The target is a bacterial MPN domain-containing protein: MKELPLSERPYEKCLRYGPEALSDSELLAVVIRTGSRGEKAVDLARKVLGSLPQKNLGGLFQVSLKQLQEIRGIGKVKAVQLKCMAEFTKRMVRCSMPLEQLKCSEPEQVAAYYCQQMRFLETEQVLLLVLDGKNAVIQEIVISNGSFNASVASPREIFYNALKHRAVSILLLHNHPSGDPSPSREDMLLTKRIRDVGQMIGIELVDHIVIGDNRYTSFRESGYL

The starting binder is a nanobody, numbered sequentially along its chain: QVQLQESGGGLVQAGGSLRLSCAASGRTSSIQEVGWFRQAPGKEREFVAAIFVRTGKTKYVDSVKGRFTISRDNSKNTVYLEMNSLKPEDTAVYYCGANRVYPLNPGDPSLYEYWGQGTQVTVSS

In silico complex, binder last:
């Protein structure tokens, strides 16, 4: 039911003043289009936004389909719409630098590419990049997303995936939800183990990059590798 | 526990040169990136140049490319900014900043953990 004045409705406000005049809640309301029975789309959008990590649109990258459906008024259809919008945004950003143009020998480029996706994560996620002989990424694999301690996101899981996908070399990425990309002791120990195993089986660890809030650490460039 | 001290500022005529120094003390082995910024009266602190300590990679704002050179002396824990062909618009207080981790955007002063006190550079016409 639409009880807002016409000029305050998100769709009409956008037509009159442009999309830049819309609040984050109003933008979301346009995307989800309708509320639940007895609830305006704007009010539902405010509930969604308030439930997100950091209570901003970036939180859409962090939540699961299941978590979205826990919001009253968000069913399967709306949860899919919201996650697809986040995925669409991620792909639009990647089009400005396609993955095959990413130079994994240049840690600054790798960090810039993945920071947009990883800096808002609420839990640690370990990402494995499988590289070919030209240091181009041929596969991205999520190794761990918070269900294990560091020893379970272990050499076994990493090298199983590296071998499965015929890696020439590998690069590890993970985020620190704190925003501080300084490596922990556990990060240092894991990296040494992965390097050592990689040397034994001929799959070099090119780098380990820790993503923080607009900051990063490259193990190779910092002298830790 | 890192302290930074700038030196080498002064008065110079347009077209002249100056060499600024940023000396680091304390836990200097933890420094991974050093940047130079400048602030003219009534303006925001703006990026000038940065150097990534281990790789030697450098970045410059466009307005100083070809005129300024950032470099590092590893033995002295000192970063230099050689400023040539100085213009009156280069007049500012110059600050060095340092980080223990790499800032994704070296031009963003909010990403810097340590700052020096600044040194005045004045370029007269």
């Amino acid at each position: 039911m639409k009880e807002l004045p016409l000029s305050e409705r998100p769709y009409e406000k956008c037509l009159r003043y442009g999309p830049e005049a819309l609040s984050d809640s109003e933008l979301l309301a346009v995307v989800i289009r309708t509320g639940s029975r007895g609830e305006k789309a704007v009010d539902l959008a405010r509930k969604v936004l308030g439930s997100l990590p950091q209570k901003n649109l970036g939180g859409l990258f962090q939540v699961s389909l299941k978590q979205l459906q826990e919001i009253r008024g968000i069913g399967k259809v709306k949860a899919v719409q919201l996650k697809c919008m986040a995925e669409f945004t991620k792909r639009m950003v990647r089009c400005s630098m396609p993955l095959e143009q990413l130079k994994c020998s240049e840690p600054e480029q790798v960090a810039a590419y993945y920071c947009q996706q990883m800096r808002f994560l609420e839990t640690e996620q370990v990402l494995l990049l499988v590289l070919d002989g030209k240091n181009a990424v041929i596969q991205e694999i999520v190794i761990s997303n918070g269900s294990f301690n560091a020893s379970v996101a272990s050499p076994r899981e990493i090298f199983y995936n590296a071998l499965k996908h015929r890696a020439v070399s590998i690069l590890l990425l993970h985020n620190h939800p704190s925003g501080d990309p300084s490596p922990s002791r556990e990060d240092m120990l894991l990296t040494k183990r992965i390097r050592d195993v990689g040397q034994m089986i001929g799959i070099e660890l090119v780098d380990h990059i820790v993503i923080g809030d607009n900051r990063y650490t490259s193990f190779r460039e910092s002298g830790y590798l | 526990q890192v302290q930074l001290q700038e030196s080498g500022g002064g008065l110079v005529q347009a077209g002249g040169s100056l060499r600024l120094s940023c000396a680091a003390s304390g836990r200097t082995s933890s420094i991974q990136e050093v940047g130079w910024f400048r602030q003219a009266p009534g303006k925001e602190r703006e990026f000038v140049a940065a150097i990534f300590v281990r790789t030697g990679k450098t970045k410059y704002v466009d307005s100083v490319k070809g005129r300024f050179t950032i470099s590092r002396d590893n033995s002295k824990n000192t970063v230099y900014l050689e400023m040539n062909s100085l213009k009156p618009e280069d007049t500012a207080v110059y600050y060095c900043g340092a980080n223990r981790v790499y800032p994704l955007n070296p031009g963003d002063p909010s990403l810097y953990e340590y700052w020096g006190q600044g040194t005045q550079v004045t370029v007269s016409s």

The site centres on a target strand, Tyr216 to Ser218, preceded by a loop bearing Asn214 and Arg215 and followed by a helical turn bearing Glu221 and Ser222. A neighbouring helix supplies Glu108, Ala111, Ala112 and Cys115, and another loop supplies Pro181. The nanobody lays its third binding loop, CDR3, along the strand, while CDR1 and CDR2 meet the helical turn. All structures and outcomes here come from computation, with none measured by experiment. Each round compares a set of swaps in the binder with the best design so far, the incumbent.

The first round swaps Thr55 to Ile and Tyr102 to His. Both old residues rest against the target's Glu221. The tyrosine also hydrogen-bonds to that residue's backbone, and lies against target Tyr216 with the two backbones paired. The variant is a poorer predicted binder, and no reliable placement is found for it. Histidine's shorter reach may cost the bond to Glu221, but the result speaks only for this pair in this background.

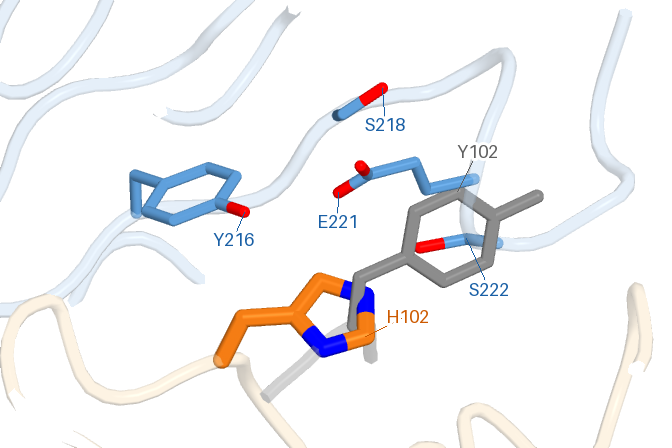
Tyr102 to His beside target Tyr216 and Glu221, with the old side chain gray, the new one orange and target residues blue. Only one of the repeated predictions is pictured each time, with dashes for its possible hydrogen bonds; some don't hold up in repeat predictions, and the text doesn't count them.

The second round takes Gln32 to Asp and Arg54 to Gln. The glutamine touches target Ser222, while the arginine lies across Glu221 to Gly223 and hydrogen-bonds to the Ser222 backbone. This design badly underperforms the starting one in silico, and its position on the target is uncertain. The swaps add a negative charge and remove a positive one near a target glutamate, so unfavourable electrostatics are a plausible cause.

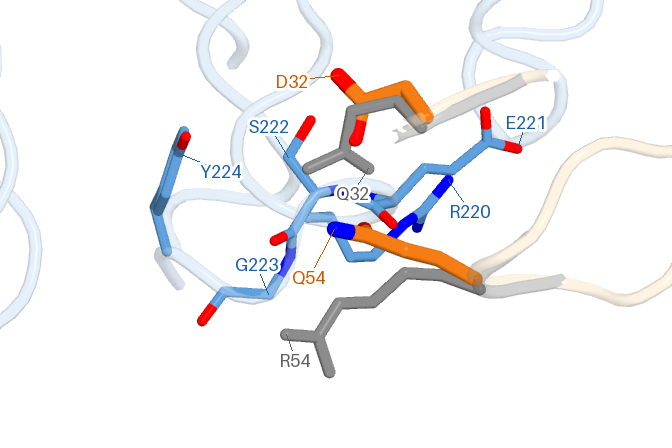
Arg54 to Gln and Gln32 to Asp, overlaid on the earlier pose near target Glu221, Ser222 and Gly223.

Next come Leu111 to Ala and Glu113 to Leu. The binder's Leu111 leans on target Asn214 and Arg215, whereas its Glu113 has no lasting contact. The result is a much poorer predicted binder with no trustworthy pose. Alanine probably covers too little of the target loop, and losing the glutamate may weaken a longer-range attraction to Arg215.

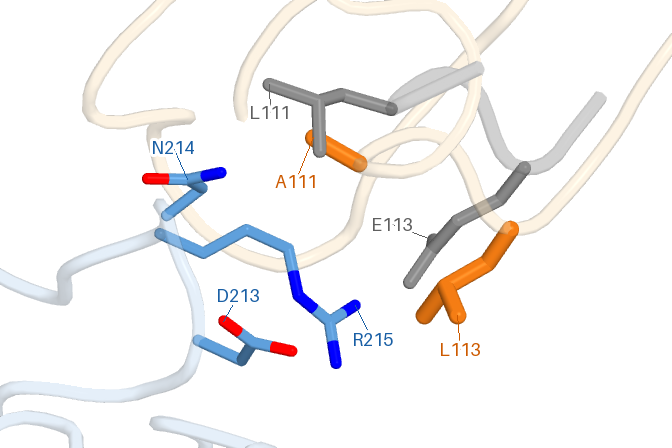
Leu111 to Ala and Glu113 to Leu beside target Asp213, Asn214 and Arg215.

Round four swaps Phe52 to Trp and Thr55 to Ile, both in CDR2. The phenylalanine only grazes target Tyr216, and the threonine sits against target Glu221. The variant outperforms the starting design in silico and becomes the incumbent. Its Trp52 brushes the target's Glu108 as well as Tyr216, and its Ile55 keeps the contact with Glu221. The larger side chains may fill the edge of the interface better, although the contacts change too little to explain the gain.

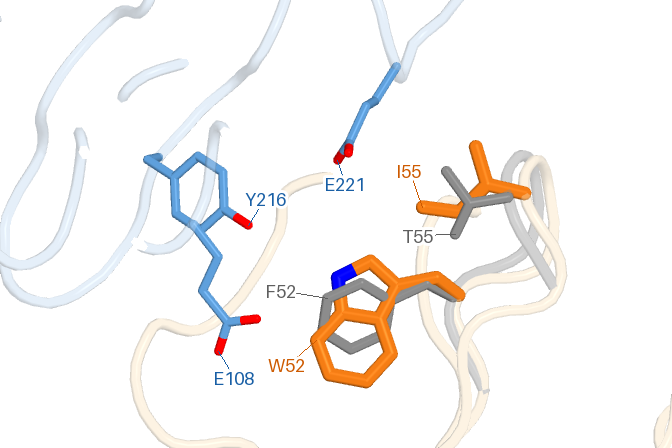
Phe52 to Trp and Thr55 to Ile near target Glu108, Tyr216 and Glu221, with the old binder overlaid on the new pose.

Round five combines Arg54 to Asn, Val101 to Ile, Leu104 to Pro and Ser110 to Gln. On the target, the arginine touches Ser222, the valine meets Pro181 and Arg215, and the serine skims Arg215. The leucine nestles among Ala111, Ala112, Cys115, Asn214 and Tyr216, with its backbone hydrogen-bonded to that of Asn214. The combination is a far poorer predicted binder and cannot be placed with confidence. Proline is a reasonable suspect, since it has neither a backbone NH nor leucine's reach, but the other swaps may contribute.

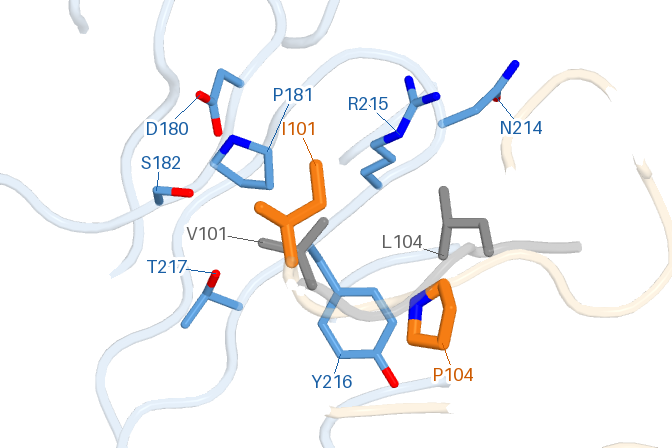
Leu104 to Pro and Val101 to Ile, overlaid on the earlier pose near target Pro181, Asn214, Arg215 and Tyr216.

Round six pairs Arg54 to Tyr with Tyr102 to His. In the incumbent, the arginine rests on target Ser222 and the tyrosine on target Tyr216 and Glu221. This is a better predicted binder, and both swaps are carried forward. The new Tyr54 covers target Ser222 and Gly223, where a flat ring should lie comfortably over exposed backbone. His102 loses the hydrogen bond to the backbone of target Glu221 but retains the packing and the backbone pairing with Tyr216. Meanwhile Glu221 gains a hydrogen bond from the binder's Trp52 and a salt bridge from its Lys57.

Both swaps of the first round now sit in the incumbent, this time alongside Trp52 and Tyr54. Their value appears to depend on their neighbours, perhaps because the smaller histidine works when other binder residues can satisfy the target's Glu221.

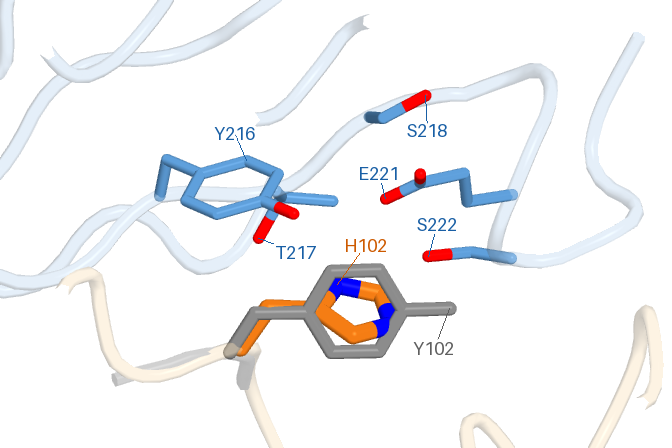
Tyr102 to His against target Tyr216, Thr217, Ser218, Glu221 and Ser222.

In round seven the swaps are Lys57 to Ile and His102 to Asn. The lysine forms salt bridges with target Glu108 and Glu221, and the histidine lies on target Tyr216 and Glu221. In silico the variant underperforms by a wide margin, leaving no dependable pose. Isoleucine cannot pair with either acid and asparagine has no ring to pack, so either loss could be responsible.

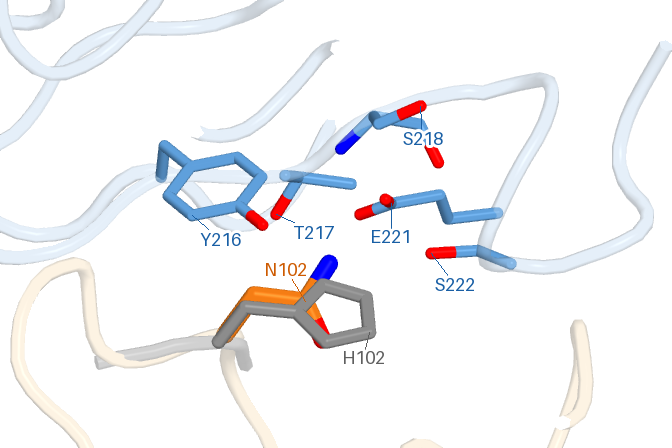
His102 to Asn, overlaid on the earlier pose beside target Tyr216 and Glu221.

Round eight changes Lys57 to Ser, Pro106 to Leu, Ser110 to Ile and Leu111 to Ile. The lysine bridges the two target glutamates, the proline and serine lightly touch target Glu108 and Arg215 respectively, and the leucine contacts target Asn214. The design is a much poorer predicted binder whose placement is unresolved. Removal of the lysine's charge is common to this round and the previous one, which suggests, without proving, that its salt bridges matter.

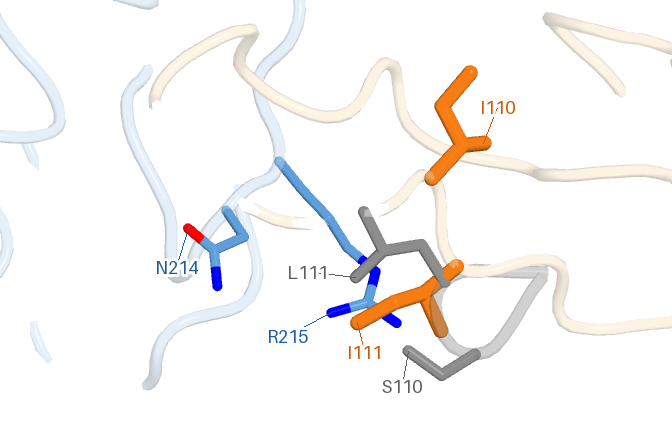
Ser110 to Ile and Leu111 to Ile, overlaid on the earlier pose beside target Asn214 and Arg215.

Gln32 to Trp and Tyr54 to Arg make up round nine. The glutamine now hydrogen-bonds to target Ser222, and the tyrosine covers that serine and Gly223. The pair greatly underperforms the incumbent in silico and yields no convincing complex. Arginine was tolerated at position 54 in earlier incumbents, so crowding by tryptophan is one possibility. Another is that the present arrangement depends on the tyrosine.

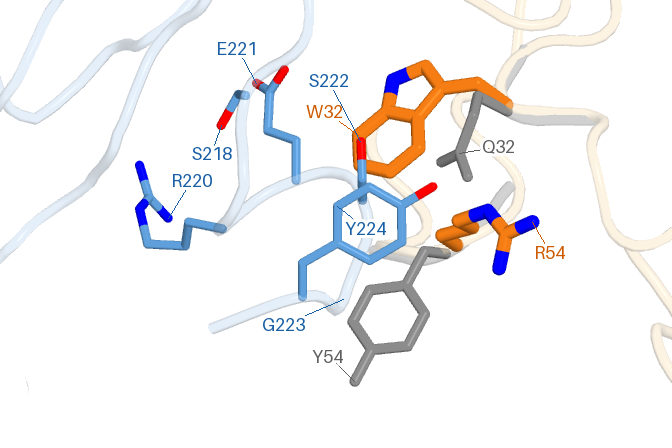
Tyr54 to Arg and Gln32 to Trp, overlaid on the earlier pose near target Ser222, Gly223 and Tyr224.

Round ten swaps Tyr54 to Gly and Leu104 to Ile. The tyrosine lies over target Ser222 and Gly223, while the leucine occupies the largely nonpolar pocket around target Ala111, Ala112, Cys115 and Tyr216. A far poorer predicted binder results, with no settled pose. Glycine gives up the ring's entire surface. Isoleucine is as large as leucine but branches closer to the backbone, and may fit the pocket less well.

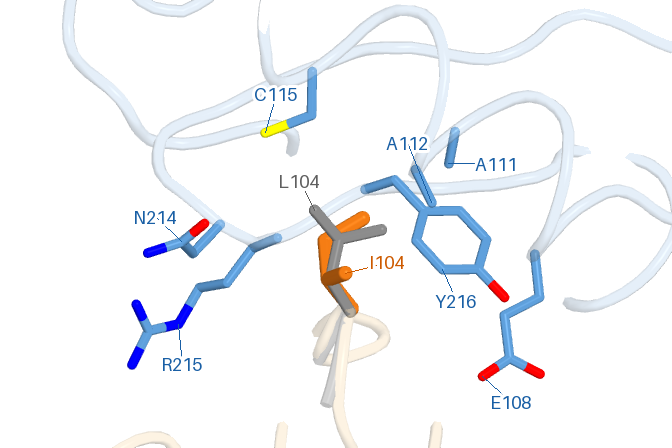
Leu104 to Ile among target Ala111, Ala112, Cys115 and Tyr216.

Round eleven brings Gln32 to Phe, Tyr54 to Arg, His102 to Tyr and Leu104 to Ile. The first two old residues meet target Ser222, the histidine pairs with the strand, and the leucine fills the pocket. The variant underperforms heavily in silico, and its contacts cannot be read reliably. Two swaps merely restore starting residues, which casts some suspicion on the loss of the glutamine's hydrogen bond and on the altered branching at position 104.

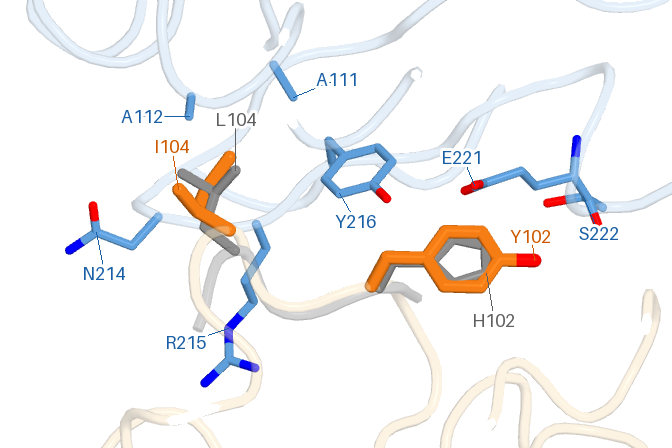
Leu104 to Ile and His102 to Tyr near target Ala111, Ala112, Tyr216 and Glu221.

Round twelve takes Tyr54 to Leu, Arg100 to Gly, Pro106 to Thr and Leu111 to Phe. On the target, the tyrosine covers Ser222 and Gly223, the arginine and proline just reach Asp180 and Glu108 respectively, and the leucine rests on Asn214. This is a much poorer predicted binder, lacking a credible pose. Adding a glycine and removing a proline could loosen CDR3, while the other swaps reshape existing contacts.

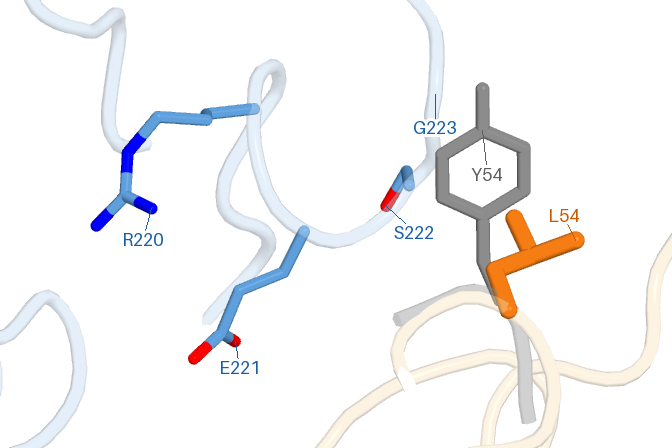
Tyr54 to Leu beside target Glu221, Ser222 and Gly223.

In round thirteen the swaps are Tyr54 to Ala, Pro103 to Thr, Leu104 to Arg and Leu111 to Arg. The tyrosine sits on target Ser222 and Gly223, and the proline grazes target Asn214 and Tyr216. Both leucines touch Asn214, with Leu104 also filling the pocket. The design severely underperforms in silico and finds no clear position. A long, charged arginine would be costly to bury in that pocket, though so many changes allow no single diagnosis.

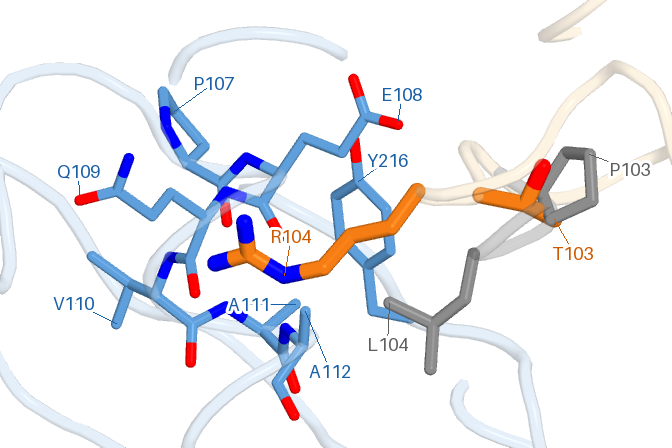
Leu104 to Arg and Pro103 to Thr, overlaid on the earlier pose near target Glu108, Ala111, Ala112 and Tyr216.

Round fourteen combines Ser29 to Asp, Glu33 to Asn, Asn99 to Leu and Val101 to Thr. Of the old residues, only the valine has steady contacts, with target Pro181 and Arg215. The variant is a far better predicted binder and takes over as incumbent. Its Thr101 meets target Pro181 and Ser182, its Leu99 brushes Arg215, and its Asp29 and Asn33 make no lasting contact. The binder's unchanged His102 now also lies against target Thr217 and Ser218 and hydrogen-bonds to Ser222.

Threonine keeps valine's shape while adding a hydroxyl suited to a partly polar loop. The wider contacts of the histidine suggest that CDR3 has settled more closely along the strand, but no one swap can be credited.

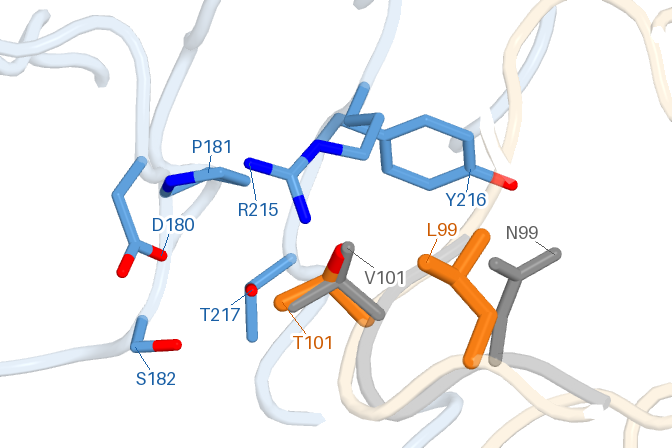
Val101 to Thr and Asn99 to Leu near target Pro181, Ser182 and Arg215.

Round fifteen swaps Ile55 to Tyr and Leu104 to His. The isoleucine rests on target Glu221, and the leucine remains in its pocket beside target Cys115. The pair is a much poorer predicted binder, with no reliable structure for the complex. A flat, polar histidine probably matches the pocket badly, and tyrosine may crowd the residues gathered around Glu221.

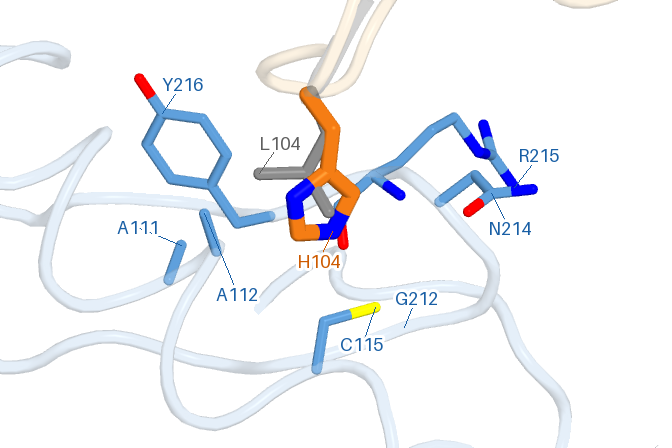
Leu104 to His, overlaid on the earlier pose among target Ala111, Ala112, Cys115 and Tyr216.

Round sixteen changes the same positions, Ile55 to His at target Glu221 and Leu104 to Thr in the pocket. The variant strongly underperforms in silico, but here the contacts can be examined. His55 still touches Glu221. Thr104 keeps the backbone pairing with target Asn214, adds another hydrogen bond to that backbone and lies against Asn214 and Arg215. It no longer packs against the target's Ala111, Ala112, Cys115 or Tyr216. The likely lesson is that an added hydrogen bond does not repay an emptied nonpolar pocket, although His55 may share the blame.

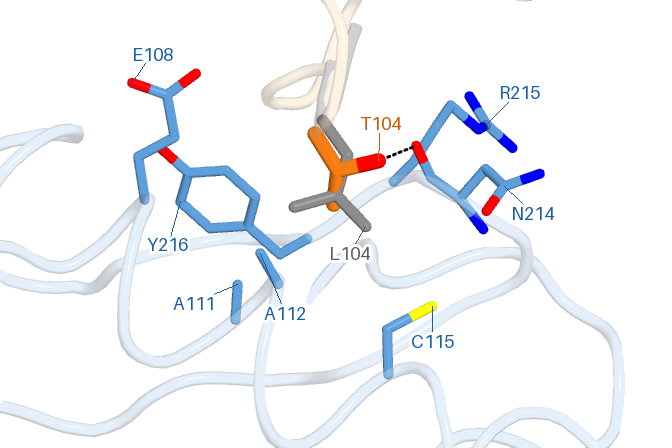
Leu104 to Thr with target Ala111, Ala112, Cys115, Asn214, Arg215 and Tyr216.

Round seventeen pairs Ile55 to Leu with His102 to Phe. Both old residues touch target Glu221, and the histidine also runs along Tyr216 to Ser218 and hydrogen-bonds to Ser222. The outcome is a far poorer predicted binder. Leu55 holds the Glu221 contact, and Phe102 preserves the backbone pairing and much of the packing, but loses the contact with target Ser218 and the hydrogen bond to Ser222. A ring without nitrogen seems ill suited to these serines, though the swap at position 55 cannot be ruled out.

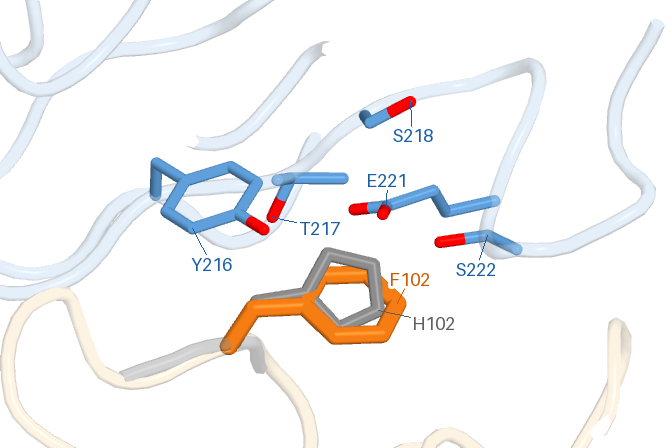
His102 to Phe against target Tyr216, Thr217, Ser218, Glu221 and Ser222.

The best design overall is the incumbent from round fourteen, a far better predicted binder than the start, with a confidently modelled interface. It carries Ser29 to Asp, Glu33 to Asn, Phe52 to Trp, Arg54 to Tyr, Thr55 to Ile, Asn99 to Leu, Val101 to Thr and Tyr102 to His.

Its sequence is: QVQLQESGGGLVQAGGSLRLSCAASGRTDSIQNVGWFRQAPGKEREFVAAIWVYIGKTKYVDSVKGRFTISRDNSKNTVYLEMNSLKPEDTAVYYCGALRTHPLNPGDPSLYEYWGQGTQVTVSS

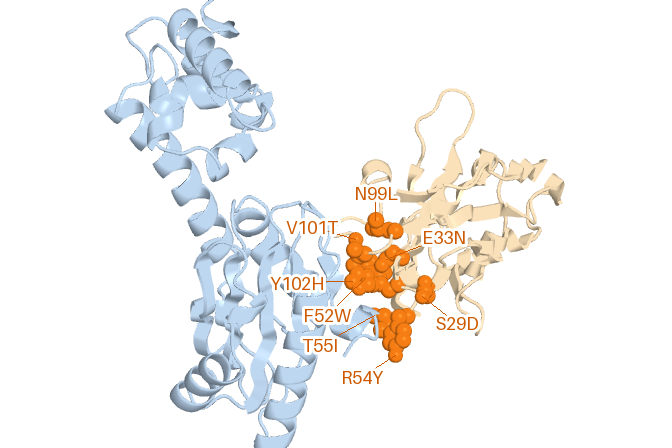
The whole final complex, with the target pale blue, the binder pale orange and side chains that differ from the start as orange spheres.

The predictions favour a CDR3 whose backbone pairs with the target's Asn214 and Tyr216, anchored by two different kinds of side chain. At binder position 104 they favour leucine, reaching into the pocket by target Ala111, Ala112 and Cys115. Every variant with Pro, Ile, Arg, His or Thr there is a far poorer predicted binder, always in company with other swaps. At position 102 they favour the compact polar ring of histidine, in a background containing Trp52 and Tyr54. Nearby, the best model places a small polar Thr101 on target Pro181 and Ser182, a nonpolar Leu111 on target Asn214, and an acidic Glu113 in a salt bridge with target Arg215.

From the other loops, the predictions favour complementary charge and close cover. The binder's Lys57 pairs with target Glu108 and Glu221, its Lys59 with Glu108, and its Trp52 hydrogen-bonds to Tyr216 and Glu221. Its Tyr54 and Ile55 cover the helical turn, while its Gln32 touches target Ser222 and hydrogen-bonds to Tyr224. Within the limits of swaps made in groups, the changes to avoid are replacing the pocket leucine or Leu111, removing the charge at 57, putting an acid or a bulky aromatic at 32, and exchanging the histidine at 102 for a ringless or wholly nonpolar side chain.